Designing a minibinder against a bacterial NUMOD4 domain-containing protein

The binder covers a patch of beta strands and neighboring segments in the N-terminal half of a bacterial NUMOD4 domain-containing protein. This surface mixes aromatic and aliphatic side chains, with a lysine- and arginine-rich turn along one side. All structures and effects on binding described here are computed, and only experiments could confirm them.

Target sequence: MTFVLTQTKAHAKQLLSRFDEVFTLIEGFSDYYVSNKGNVFSVKRRTILTPAKSANGRMKVILRSDEAGVKQLWVHRLVAKAFVANPKDFPNVGHANSNPADNNMTNLVWGVRPSPRKPQG

Starting binder sequence: GPSPEERRAARRRVRAYAEAIERNPGSDDPSEADAVAAKVSERSFLVLQVLRQEAQDPRTRRVITDLLLTVALLLGFGQ

Backbone model:
């Protein structure tokens, strides 16, 4: 099936406006999308990835960067960078309900206090 | 809401998509999954969204989500 690019984009936007989850491209990782609910979709695999749970309960994924090889990334940071405004340019992201596995954008807050444990990301 | 016939058709598409992924896990050729997604009409997309919200099984919910995202990708969202 072949799509006309201009009409295809408008039609896709209309269909996705009825979807209860928003996905956007992860900057620097063109093979992956992140959602406002904490899901990471792999373009190559055509599937949502299963994130790994770290010892402190935070969720991480392993993604192939466009330029820098394989990287481990925190899901909560991917979601916050994509969906949570940060006008004061705070460096860290926390979980408002203290559940580090709950990466819905509504549970994420930019701030200056780091969590007790963190890998790079 | 969706009729029983529409629900059966949507469940068949979900099963076909899951099978396409399983036949080519981690594949460099997503053509079977894309073929399933390409046949999803606007109405079928809406029925699948209903089934996604109703699904109690996390695996089923994920397969439906994967199918819907692949449909969006083929419509040019991911370009």
């Amino acid at each position: 099936m072949t799509f006309v690019l201009t009409q295809t984009k408008a039609h896709a936007k209309q269909l996705l406006s009825r979807f209860d989850e928003v996905f956007t491209l992860i900057e620097g990782f063109s093979d992956y999308y992140v959602s406002n609910k904490g899901n990471v979709f792999s373009v190559k695999r055509r599937t949502i990835l299963t994130p790994a749970k770290s010892a402190n309960g935070r969720m991480k994924v392993i993604l192939r960067s466009d330029e820098a090889g394989v990287k481990q990334l925190w899901v909560h940071r991917l979601v916050a960078k994509a969906f949570v405004a940060n006008p004061k340019d705070f460096p860290n992201v926390g979980h408002a309900n203290s559940n580090p596995a709950d990466n819905n954008m509504t549970n994420l807050v930019w701030g200056v206090r780091p969590s007790p444990r963190k890998p790079q990301g | 809401g969706p009729s029983p016939e529409e629900r059966r058709a949507a469940r068949r598409r979900v099963r076909a998509y899951a099978e396409a992924i399983e036949r080519n896990p981690g594949s460099d050729d997503p053509s079977e999954a894309d073929a399933v997604a390409a046949k999803v009409s606007e109405r079928s997309f809406l029925v699948l969204q209903v089934l996604r919200q109703e699904a109690q099984d996390p695996r089923t919910r994920r397969v439906i989500t994967d199918l819907l995202l692949t449909v969006a990708l083929l419509l040019g969202f991911g370009q």

The binder has 79 residues and four helices. Initially, Leu69 on its fourth helix rests against target Phe23, Phe41 and Ile48, while binder Asp34 forms a salt bridge with target Arg46 and binder Arg52 forms one with target Glu21. Each step alters the binder and is compared with the best design so far.

The first step combines A33M and A72Q, and is predicted to be beneficial. In the second helix, Met33 reaches target Arg46, where alanine had no lasting contact. In the fourth, Ala72 lay against target Leu16, whereas Gln72 hydrogen-bonds to the backbone of target Phe3 and Leu5. The binder shifts, giving up contacts with target Leu15 and Phe19 and gathering its Arg52, Thr65 and Leu68 around target Phe3. Either substitution could be responsible, and both are carried forward.

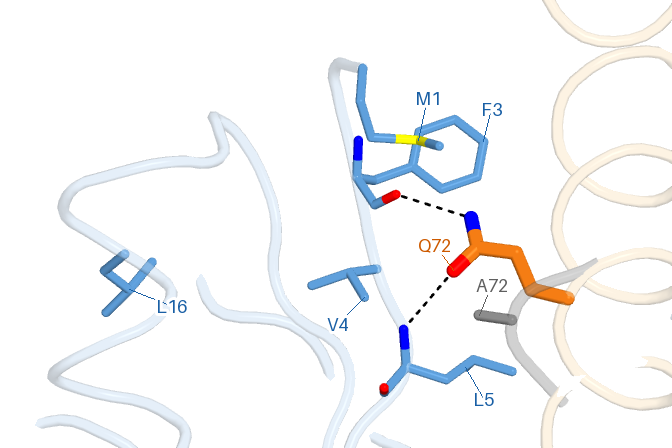
A72Q near target Phe3, Leu5 and Leu16, with the old side chain in gray, the new one in orange and target residues in blue. Each close-up shows one of several predicted models, with close polar atoms joined by dashes; the discussion ignores those that don't recur across predictions.

Y17W, in the first helix, is predicted to be neutral. Tyrosine hydrogen-bonds to the backbone of target Arg46, while tryptophan lies against that residue instead, and binder Ile21 loses touch with target Thr47. The larger ring may make up for what is lost. Tyr17 stays.

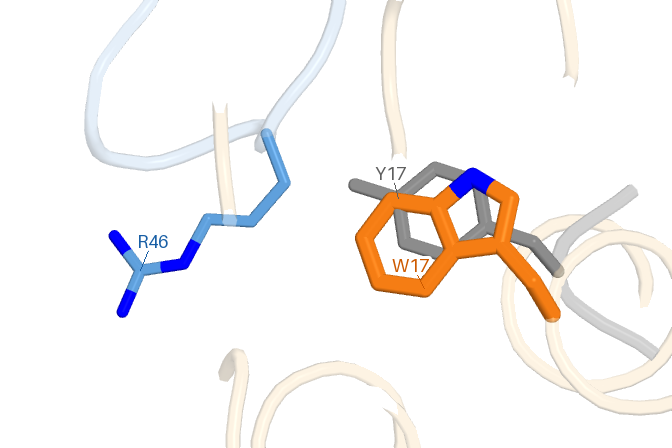
Y17W beside target Arg46.

With D66L and F77L together, computed binding is about unchanged. On the fourth helix, Asp66 touches target Thr47 and hydrogen-bonds to the backbone of target Ile48. Leucine offers both a nonpolar surface but cannot make that bond, and binder Tyr17 and Ile21 lose their contacts nearby. Position 77, in the binder's tail, contributes little contact as either residue. Neither substitution is kept.

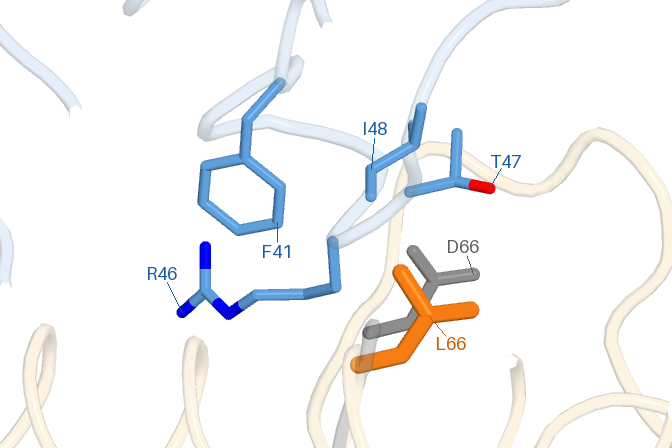
D66L near target Thr47 and Ile48.

Pairing P30Q with L69Y gives a large predicted loss. Gln30, in a binder loop, adds target Lys44 to proline's contact with Arg46. Tyr69 finds a hydrogen bond to target Glu21 but gives up leucine's contacts with target Phe3 and Leu5, and binder Gln72 loses its bonds to that strand. A bulky, polar-tipped ring may fit this hydrophobic center poorly, though its effect is not isolated. The pair is dropped.

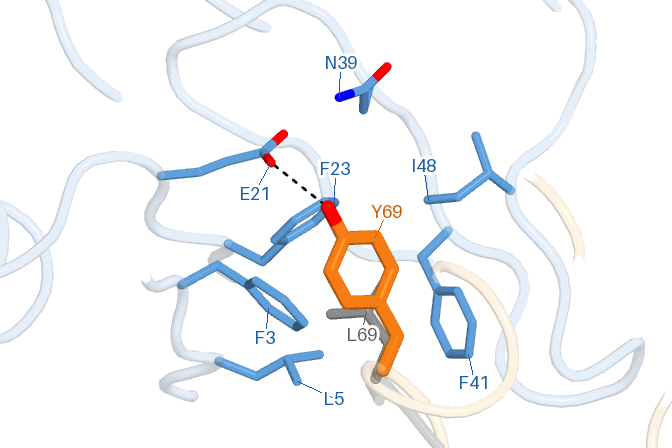
L69Y among target Phe3, Leu5, Glu21, Phe23, Phe41 and Ile48.

T65P sends computed binding sharply down. Binder Thr65 sits against target Phe3 and Ile48, and with proline there the complex can no longer be modelled reliably. Proline lacks the backbone NH that a helix needs, so it probably distorts the fourth helix. Threonine remains.

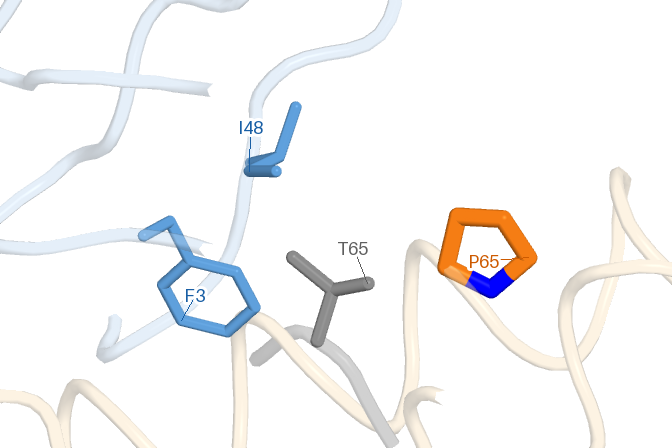
T65P, laid onto the earlier design's pose, with target Phe3 and Ile48.

For Q72K, the prediction is neutral. Lysine only grazes target Phe3 and Leu5, without glutamine's hydrogen bonds to their backbone. Those bonds therefore seem dispensable, at least when another long, flexible polar side chain takes the place. Gln72 is retained.

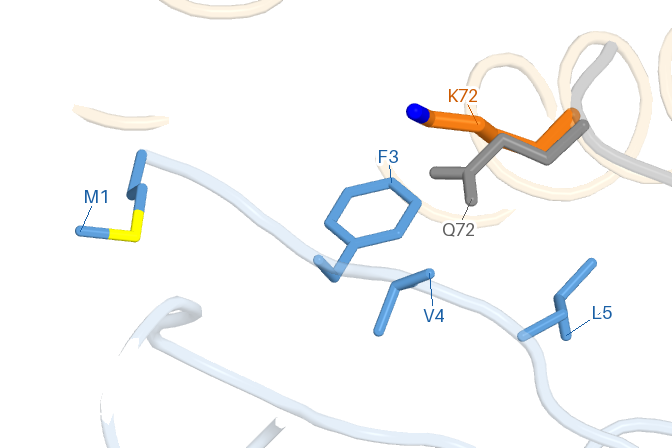
Q72K beside target Phe3 and Leu5.

The combination of D66Y and L69Q is predicted to be strongly deleterious, and yields no dependable binding arrangement. It puts a large ring where aspartate met target Thr47 and Ile48, and a polar amide where leucine met target Phe3, Leu5, Phe23 and Phe41. Crowding and the burial of a polar group are both plausible causes. Both substitutions are discarded.

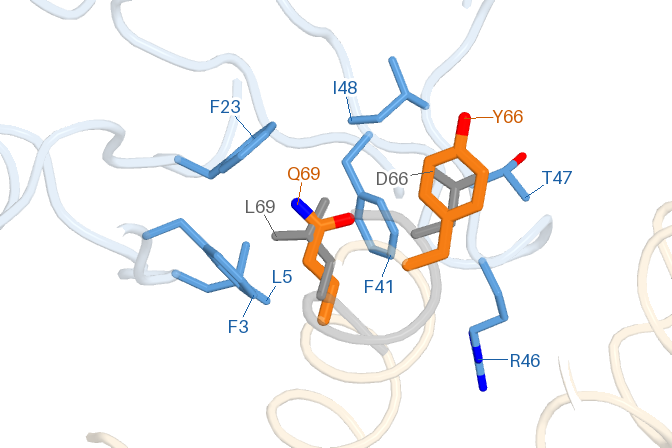
L69Q and D66Y with target Phe3, Phe23, Phe41, Thr47 and Ile48.

G26Q with T70E brings a large predicted loss, with the binder's placement left uncertain. Gly26, in a loop, only brushes target Arg45, and Thr70, on the fourth helix, lies against target Arg46. Glutamate might seem a natural partner for arginine, but it may be too long or too polar for this spot, or the loop may need glycine's flexibility. Neither is carried forward.

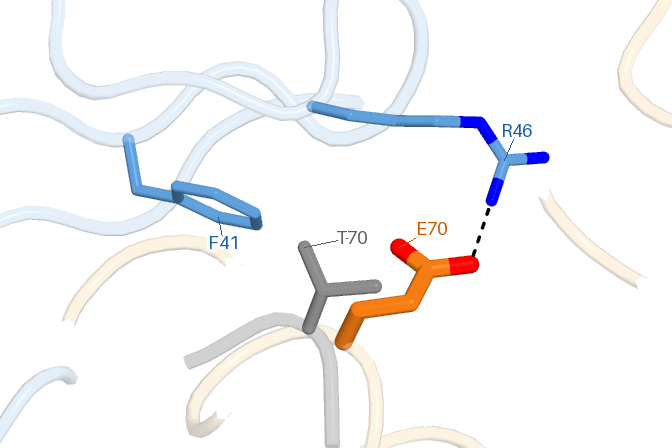
T70E near target Phe41 and Arg46.

When Q72N and L73I are made together, computed binding goes down. The shorter Asn72 still touches target Leu5 but forms no bonds to the strand's backbone. Ile73 keeps target Leu5 and exchanges Arg46 for Phe41. Since lysine also lacked those bonds at no apparent cost, shorter reach at 72 or isoleucine's branching within the helix is a likelier explanation. The pair is set aside.

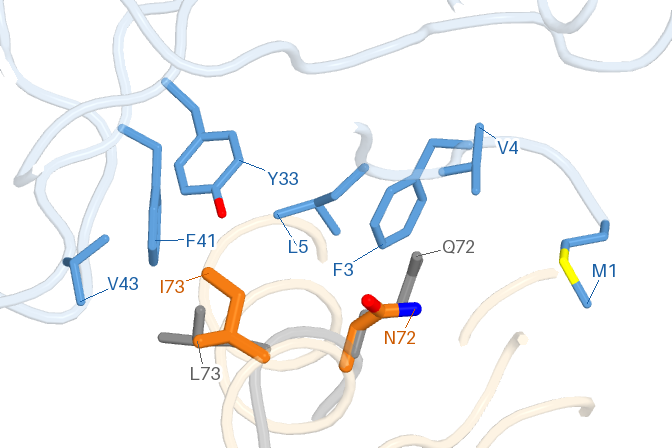
L73I and Q72N near target Phe3, Leu5 and Phe41.

D66A produces a large predicted gain. Alanine keeps the contact with target Thr47 and gives up the hydrogen bond to the backbone of Ile48. Binder Thr65 now meets target Phe23 and binder Leu73 meets target Phe41, although a few other contacts lapse. A small, uncharged side chain probably lets the helix settle without the cost of partly burying a carboxylate. This becomes the best design so far.

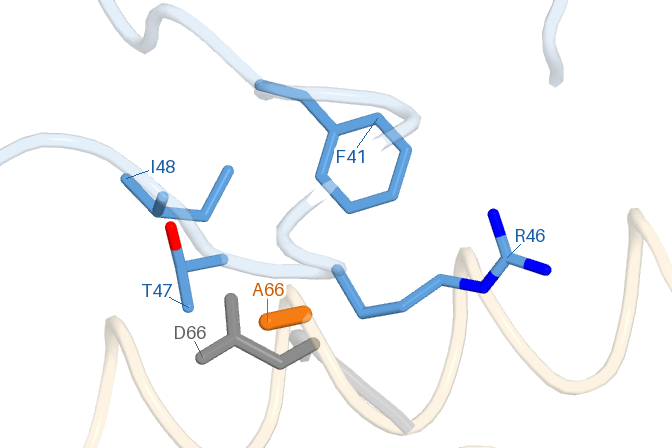
D66A beside target Thr47 and Ile48.

P30G plus S31K leaves computed binding much the same. Glycine loses most of proline's contact with target Arg46, and position 31, at the start of the second helix, has no lasting contact as serine or lysine. This edge of the binder appears tolerant, and the original residues stay.

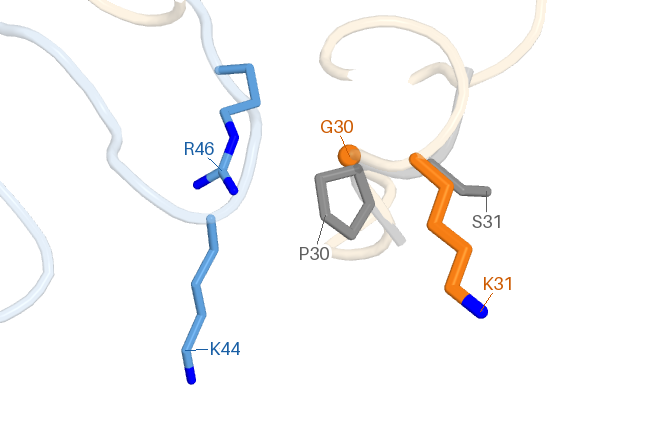
P30G and S31K near target Lys44 and Arg46.

I21Q, in the first helix, is predicted to be strongly deleterious. Isoleucine rests on target Thr47, whereas glutamine finds no steady partner. The binder shifts, and its Asp28 leaves target Lys44. The Thr47 contact has disappeared in neutral steps too, so it cannot explain everything, and isoleucine may also help hold the binder's own shape. Ile21 stays.

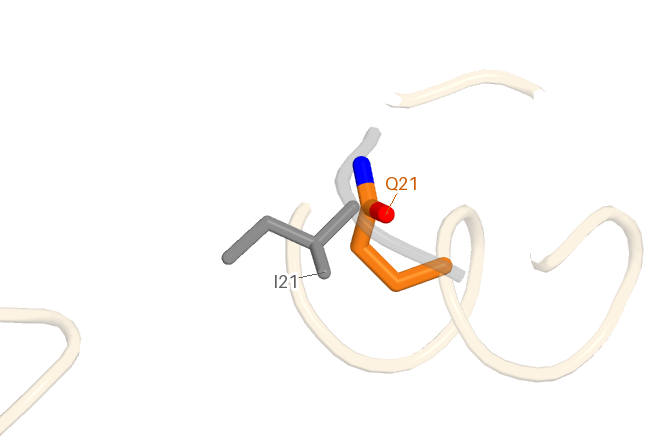
I21Q, with the old binder laid onto the new pose and no target residue close enough to draw.

K39Q comes out neutral in the prediction. Neither side chain at this second-helix position makes lasting contact with the target, which fits the lack of an effect. Lysine is retained.

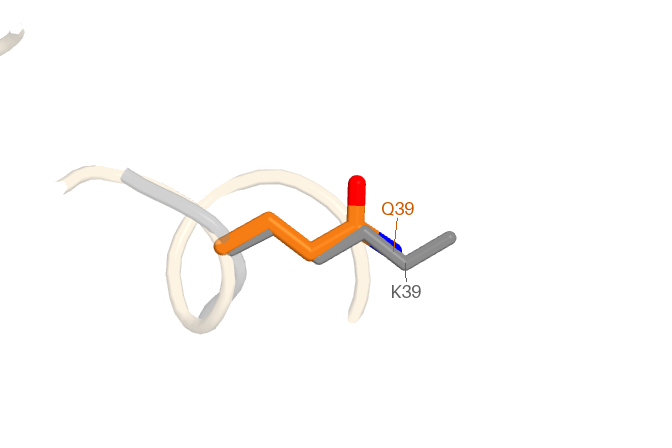
K39Q, with no target residue close enough to draw.

With R52Y and Q72I, computed binding falls steeply and no reliable complex emerges. Arg52, on the third helix, had both touched target Phe3 and paired with target Glu21, and tyrosine cannot supply that charge. Isoleucine replaces the flexible Gln72 with a branched hydrophobe beside target Phe3. Either could be the cause, and both are dropped.

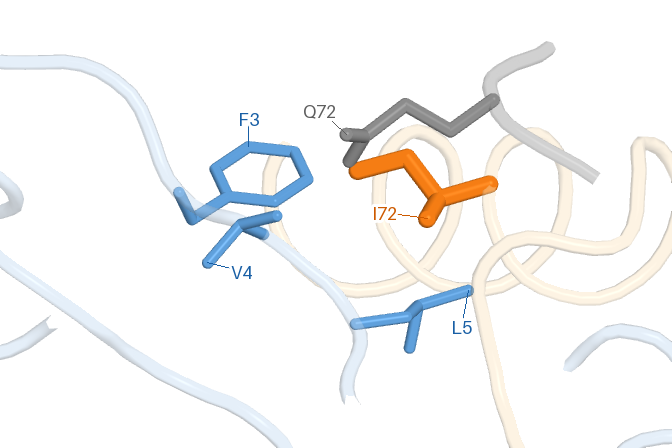
Q72I, laid onto the earlier design's pose, with target Phe3, Val4 and Leu5.

S27G together with A66S is predicted to be neutral. Loop position 27 only skims target Arg45 in either form. Ser66 keeps the contact with target Thr47 and restores the hydrogen bond to the backbone of Ile48, which suggests that being small and uncharged matters more here than making that bond. The design keeps Ser27 and Ala66.

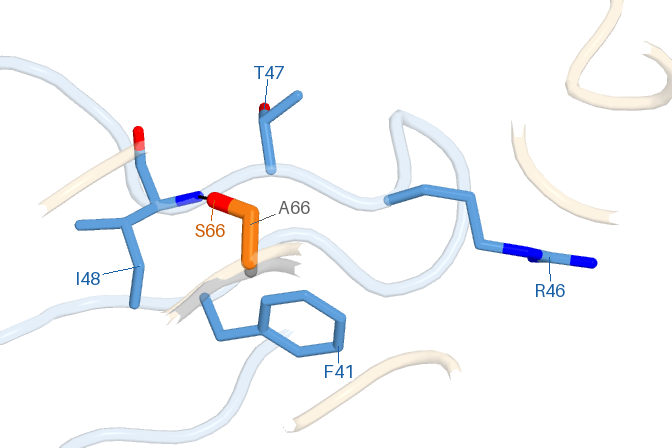
A66S beside target Thr47 and Ile48.

R62D and Q79K together give a predicted gain. On the fourth helix, Asp62 keeps arginine's contact with target Ile48 but loses Thr50, while the terminal Lys79 just reaches target Gln7, where glutamine had no steady contact. Binder Gln49 gains a hydrogen bond to target Thr2, and binder Thr65 and Leu73 regain target Phe3 and Arg46. Aspartate may suit this generally basic target, but the contacts do not single out a cause. Both are carried forward.

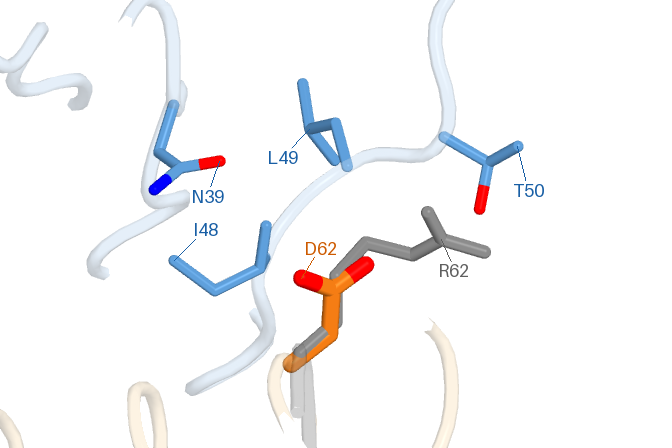
R62D near target Ile48 and Thr50.

A66I leads to a large predicted loss. Isoleucine touches target Ile48 as well as Thr47, but binder Tyr17, Ile21 and Asp28 lose their contacts with target Arg46, Thr47 and Lys44. Leucine here also came with the loss of the Tyr17 and Ile21 contacts, so bulk probably pushes that side of the binder away. Alanine stays.

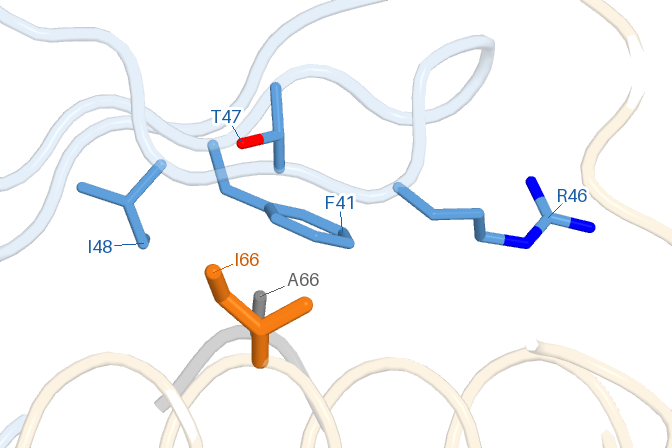
A66I beside target Thr47 and Ile48.

The best design overall carries A33M, R62D, D66A, A72Q and Q79K. Its interface is confidently modelled, and its predicted binding is far better than that of the start.

Final binder sequence: GPSPEERRAARRRVRAYAEAIERNPGSDDPSEMDAVAAKVSERSFLVLQVLRQEAQDPRTRDVITALLLTVQLLLGFGK

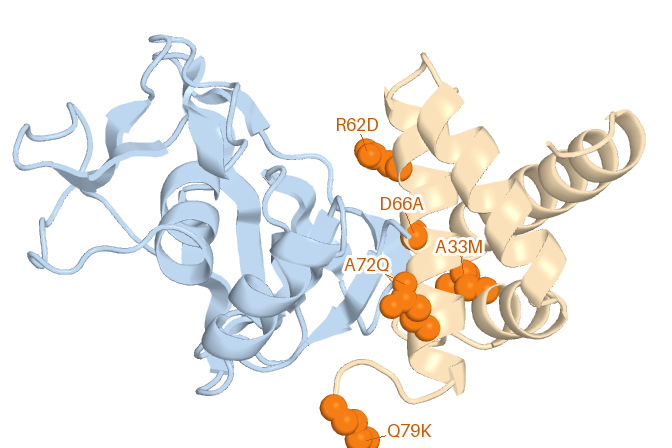
The final complex, with the target in pale blue, the binder in pale orange and the side chains that differ from the start as orange spheres.

For this target, the predictions favor an unbroken helix laid across the hydrophobic patch of Phe3, Leu5, Phe23, Phe41 and Ile48, with binder Thr65, Leu68, Leu69 and Leu73 supplying the packing. The clearest preference is at binder position 66, facing target Thr47, where alanine is favored and serine appears acceptable. Position 72 seems to suit a long polar residue, glutamine or lysine, beside the target's N-terminal strand. Around this center, the favored design holds target Arg46 with binder Tyr17, Met33, Asp34 and Thr70, places hydrophobic Ile21 against target Thr47, and pairs Arg52 with target Glu21.

The predictions argue against proline at binder position 65, glutamine at 21, and bulk or negative charge at 66. Replacing Leu69, Arg52 or Thr70 also looks risky, though each was changed only alongside another residue. An added hydrogen bond or a larger side chain is worth little in these models if the neighboring contacts come apart to accommodate it.